User: What chemical problem does a binder face on the iron-only hydrogenase system regulator from Bacteroidota?

Model: The site mixes greasy side chains, charged groups and strand backbone. A binder has to cover the nonpolar parts while repaying any polar group for the water it loses. No binding has been measured, so every structure and outcome here is a computed prediction.

User: The target sequence is: MDQLVILGLMVKEKEKHAARLQRIFTKYGCSIKTRLGLNELDIPEAGEAGLIILELMGDIEECGRLENELHSIDGITVRKMTF

The starting design, a 94-residue minibinder, is: SEKEEELLLKALEKTFSRLAKIISKDEDKEDREEFLQILAKMRSKAKDALRGIIKNPDTVSIEVNPDGTPFPDYINGTFEESVKKLLEVAKANQ

Computed backbone of the complex, before any changes:
Amino acid sequence: MDQLVILGLMVKEKEKHAARLQRIFTKYGCSIKTRLGLNELDIPEAGEAGLIILELMGDIEECGRLENELHSIDGITVRKMTF
Amino acid sequence: SEKEEELLLKALEKTFSRLAKIISKDEDKEDREEFLQILAKMRSKAKDALRGIIKNPDTVSIEVNPDGTPFPDYINGTFEESVKKLLEVAKANQ
């Protein structure tokens, strides 16, 4: 039974992590149903910060590995909603 | 074109509506309110980018498939490339 998962990512210094994030998203692309990104938040001091929403699908174990890799990045805050 | 913009906006609204419905089912009121507010901001910015109002559209990223299948090819793309792919899917789903 597929679990619905929404992740919210706050990425400090997004340009610094962009290549690693892109490799992670590519590696787990089959698990990502939707990716929405927004740079230039309403938080001025976070000018390099980004906000990303991921809608995940598919295998729960692979989604868990994606979450673990995102947590391994210093400067990224991950919020999860499971339904 | 004007017809292509309407197709893109419809596809985008379908995705945001689906996400809003999913998030609204969250029992945690704080999470629900926060994610819905974030989604609304992203929806507004994405629409502005599609309409050409935002001068730097690469501040907005949309990698979506209205029918819910992933688009791994879009992950490395620009806003323009993502919009072209979304348009292809929207035309196919007419």

Each variant mutates the binder and is compared with the best design so far. Binder V60 grazes target G37 and L38, while I75 rests on target F25 and makes a backbone hydrogen bond to R35. Does V60D with I75P hurt or help binding?

Model: It is predicted to hurt badly, and no reliable complex emerges. Aspartate may put a charge in nonpolar surroundings, and proline may distort the loop, but the two effects cannot be separated.

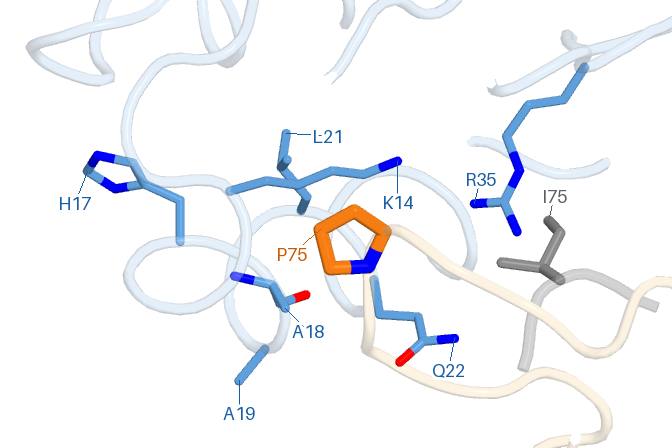
I75P overlaid on the earlier pose near target A18, L21, Q22 and R35, with the old side chain gray, the new one orange and target residues blue. Each close-up shows one of several predicted models, with close polar atoms joined by dashes; the text follows the consensus of the predictions, so the two can differ.

User: Does I75L alone, replacing that same F25 contact, gain or lose affinity?

Model: Neither; predicted affinity is about unchanged. Leucine settles against target A18 and L21, and both its backbone and binder D73 hydrogen-bond to target Q22. The loop seems to trade one set of contacts for a comparable one. The starting design stays.

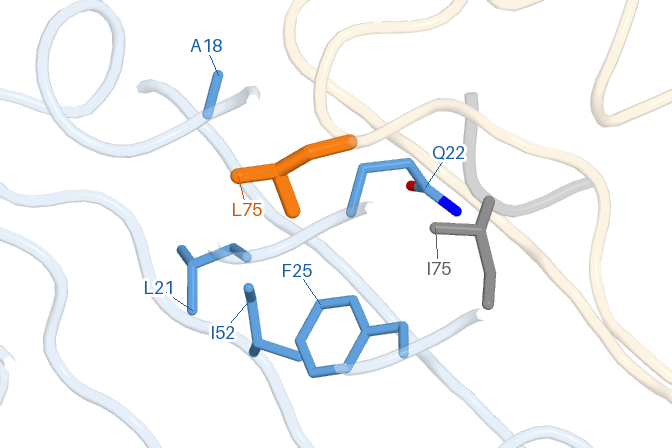
I75L with the old binder overlaid on the new pose, near target A18, L21, Q22 and F25.

User: In the binder's first helix, L19 lies against target E55. In the second, E34 forms a salt bridge with target R79. Should we expect L19R with E34N to improve things?

Model: No, expect a steep decline, with no dependable pose. Arginine might look like a partner for E55, but nonpolar target I6 and L36 are also nearby, and asparagine gives up the charge that pairs with R79. Either could be responsible.

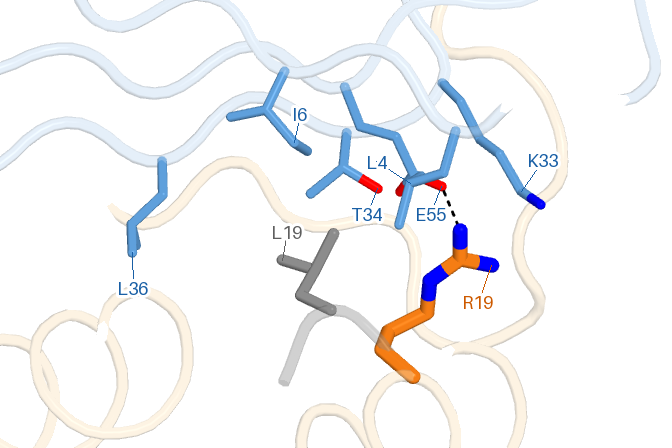
L19R near target I6, L36 and E55.

User: Binder L39, in the second helix, only brushes target L36 and I53. How does L39Y affect the thermodynamic favourability of binding?

Model: It is predicted to fall sharply, and the binder is no longer placed with any certainty. A light contact need not mean spare room: the ring may crowd the interface or the binder's own core.

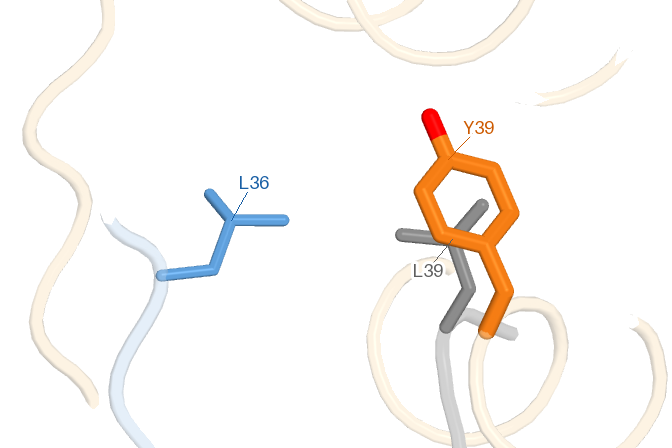
L39Y beside target L36.

User: Further along that helix, binder M42 nestles among target L36, G37, L38, L51, I52 and I53. What does M42K do to complex formation?

Model: Complex formation is predicted to be strongly disfavoured, leaving no credible arrangement. Lysine is long and flexible like methionine, but probably pays heavily for burying a charge in this hydrophobic patch.

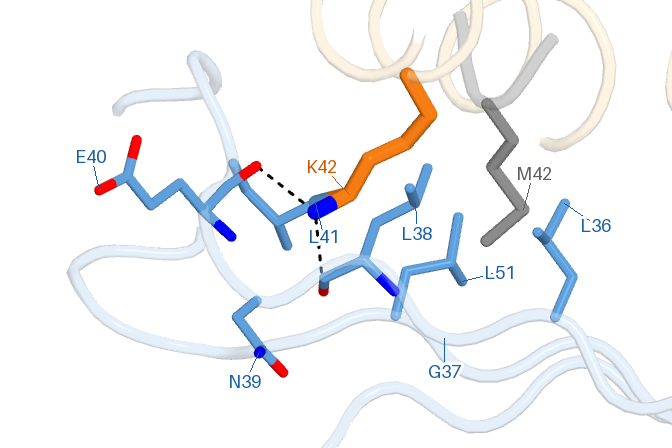
M42K near target L36, G37, L38 and L51.

User: I62, on the binder's strand, has faint contact with target R35 and L36. Is I62V likely to hurt the interaction?

Model: No, it is predicted to help greatly. Valine sits against target L36, binder L19 now reaches L36 too, and binder S61 adds a hydrogen bond to the target G37 backbone, although binder I75 leaves F25. Valine keeps the branching that suits a strand, and losing one carbon may let the surfaces fit more closely. This becomes the best design so far.

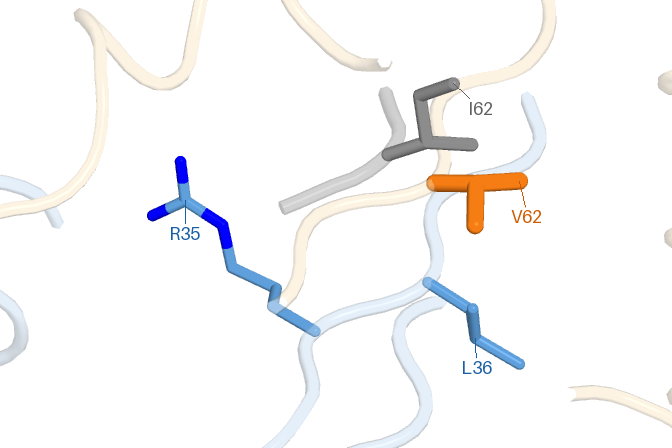
I62V beside target R35 and L36.

User: With V62 in place, binder M42 still contacts target L36, G37, L38, L51 and I53. Does M42D hurt or help?

Model: It is predicted to hurt severely, with no trustworthy pose. Charges of both signs fare poorly here, which suggests that the patch needs nonpolar filling.

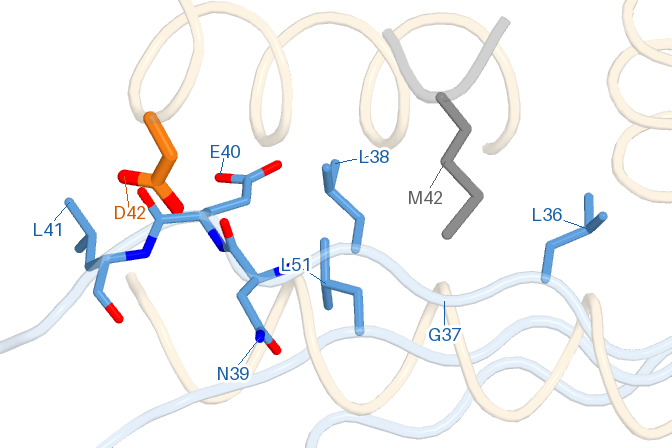
M42D overlaid on the earlier pose, near target L36, G37, L38 and L51.

User: Binder D26, in the loop between the first two helices, lies on target M81 and F83. Does the D26S variant gain or lose affinity?

Model: It gains predicted affinity. Serine keeps the F83 contact but leaves M81, and binder F35 now also touches target L7. Removing a charge beside two nonpolar side chains plausibly lowers the cost of shedding water. D26S joins I62V in the best design so far.

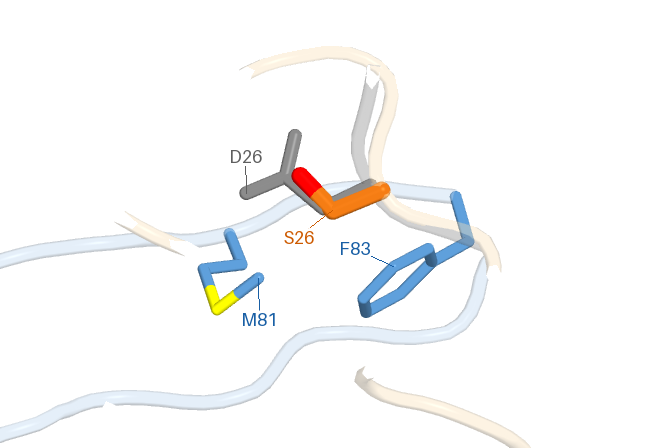
D26S beside target M81 and F83.

User: Binder L19 now touches both target L36 and E55. If we introduced L19D, should we expect improvement?

Model: No, expect a large decline, and the prediction settles on no convincing complex. Aspartate probably loses the packing on L36 while bringing a negative charge close to E55.

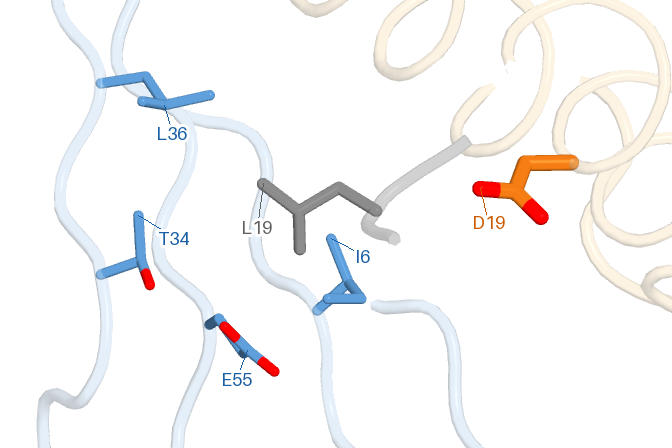
L19D overlaid on the earlier pose, near target I6, T34, L36 and E55.

User: How does L19N, a neutral replacement for that leucine against L36 and E55, affect the favourability of binding?

Model: It goes down a long way in the prediction. Asparagine merely skims target I6, T34, L36 and E55. Binder S61 loses its extra bond to G37, though binder D58 gains a backbone hydrogen bond to target N39. Charge repulsion cannot explain this one, and a need for nonpolar packing fits the arginine, aspartate and asparagine variants alike.

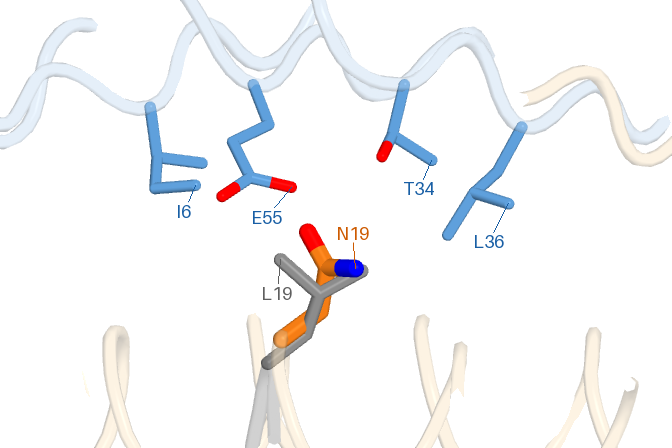
L19N near target I6, T34, L36 and E55.

User: Binder D31, in the second helix, pairs with target R79 and touches M81, while V60 still grazes target G37 and L38. Predict the effect of D31I with V60Y on complex formation.

Model: It is predicted to be heavily disfavoured. Isoleucine keeps the M81 contact and tyrosine leans on L38, but the salt bridge disappears, as does the extra bond from binder S61 to G37. The lost charge pair or a bulky ring beside the strand could each explain it.

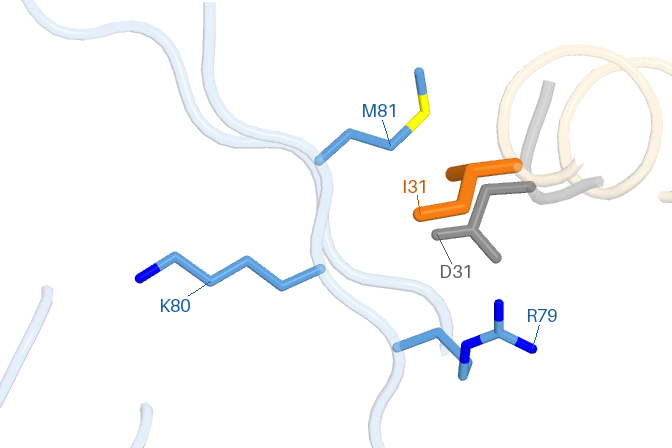
D31I near target R79, K80 and M81.

User: Binder N56 sits in a loop with no lasting target contact. Is N56R likely to hurt?

Model: Yes, it is predicted to hurt considerably. Arginine finds no stable partner either, despite target D42 nearby, and the only new contact is a backbone hydrogen bond from binder D58 to target N39. The contacts do not explain this result.

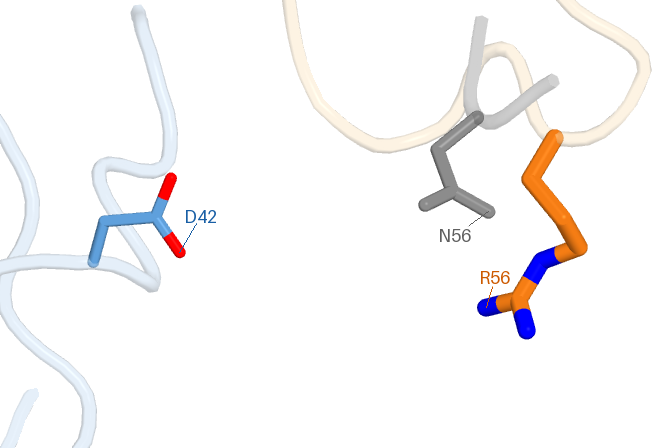
N56R near target D42.

User: Binder E34 has its salt bridge to target R79, and T59, just before the binder's strand, pairs backbone to backbone with target N39. Does E34D with T59N hurt or help?

Model: It helps, according to the prediction. The shorter aspartate keeps the salt bridge and also lies against R79. Asparagine keeps the backbone pairing while adding packing and another hydrogen bond to N39. Both plausibly tighten existing polar contacts, so neither gets sole credit. Both are carried into the best design so far.

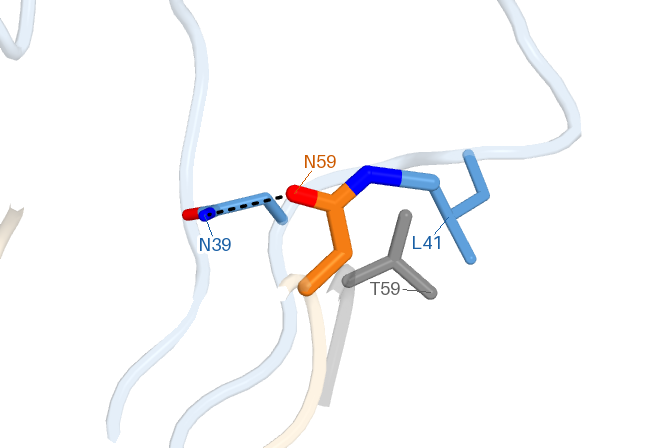
T59N near target N39 and L41.

User: Binder K41, in the second helix, rests on target L38. S61 pairs with target G37 through the backbone and makes that extra hydrogen bond. Does K41L with S61Y gain or lose affinity?

Model: Neither, as predicted affinity barely moves. Leucine still covers L38, perhaps as the lysine's carbon chain does. Tyrosine keeps the backbone pairing and swaps the extra bond for packing on G37, possibly an even trade. Neither mutation is kept.

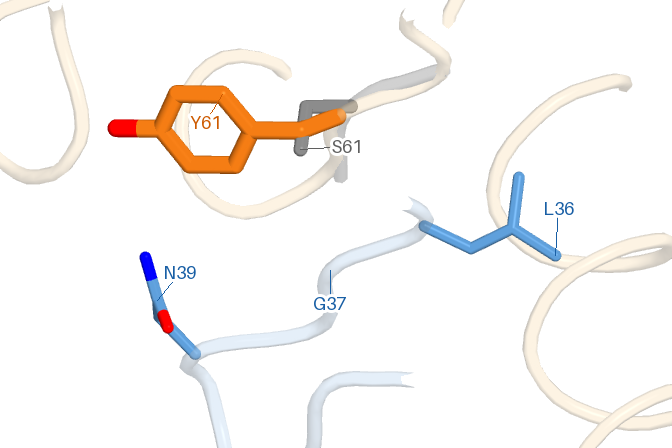
S61Y near target L36, G37 and N39.

User: The binder's own I53 is a loop residue with no persistent target contact. Should we expect improvement from I53K together with S61Y, again replacing the serine bonded to G37?

Model: No, expect no meaningful change. Lysine stays clear of the target, tyrosine again pairs with and covers G37, and binder Y74 picks up target A18. The backbone bond at position 61 appears to tolerate quite different side chains. The best design so far stands.

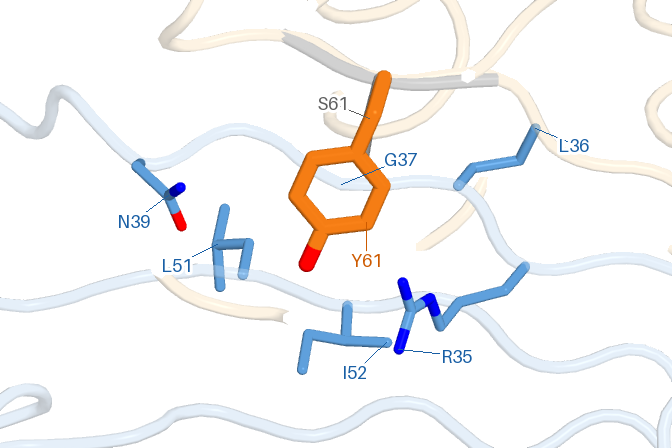
S61Y near target R35, L36, G37 and N39.

User: E63, on the binder's strand, holds target R35 by a backbone hydrogen bond, packing and a salt bridge. How is favourability affected by E63L plus S61Y at the G37 contact?

Model: It is predicted to drop steeply. Leucine keeps the backbone bond and packing but cannot form the salt bridge, and tyrosine spreads over target R35, L36 and G37. Binder Y74 leaves target F25, while D58 gains a backbone bond to target N39. Since S61Y is tolerated in two other pairings, the lost salt bridge is the likeliest cause, though E63L is untested alone.

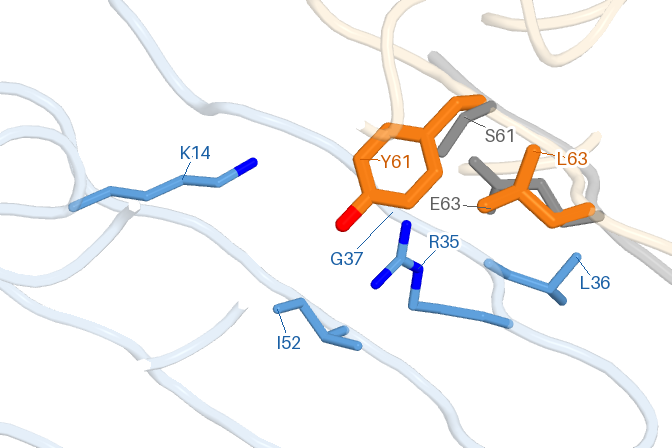
S61Y and E63L near target R35, L36 and G37.

User: Which design comes out best overall?

Model: The one carrying D26S, E34D, T59N and I62V. It is predicted to bind far better than the starting design, with a confidently modelled interface.

Its sequence is: SEKEEELLLKALEKTFSRLAKIISKSEDKEDREDFLQILAKMRSKAKDALRGIIKNPDNVSVEVNPDGTPFPDYINGTFEESVKKLLEVAKANQ

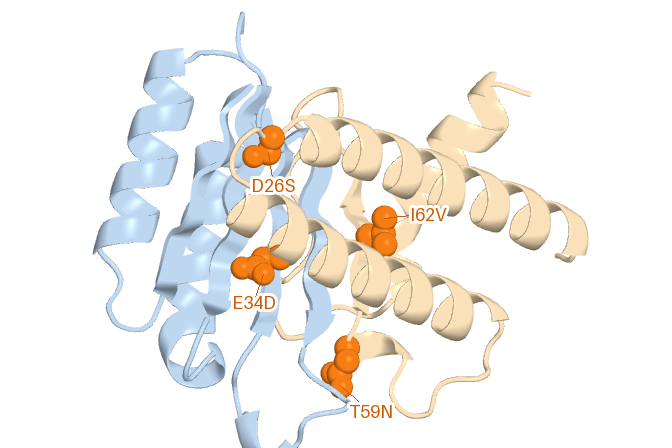
The final complex, with the target pale blue, the binder pale orange and side chains that differ from the start as orange spheres.

User: So what does this target want from a binder?

Model: The predictions favour a closely fitted nonpolar centre. Binder M42 fills the patch around target L38, L51 and I53, L19 and the compact V62 meet target L36, and F35 covers target I6, G8 and M81. Beside target F83, a small neutral serine at binder position 26 does better than aspartate.

They also favour backbone pairing of binder 59, 61 and 63 with target N39, G37 and R35, with asparagine at 59 adding a further bond. Acidic residues at binder 31 and 34 face target R79, and one at 63 faces R35. Every variant removing one of these acids fares much worse, though always alongside a second mutation.

Binder positions 41, 53 and 61 appear more forgiving, and 75 accepts leucine. The predictions argue against charge at 42, polar side chains at 19, tyrosine at 39 and, for unclear reasons, arginine at 56.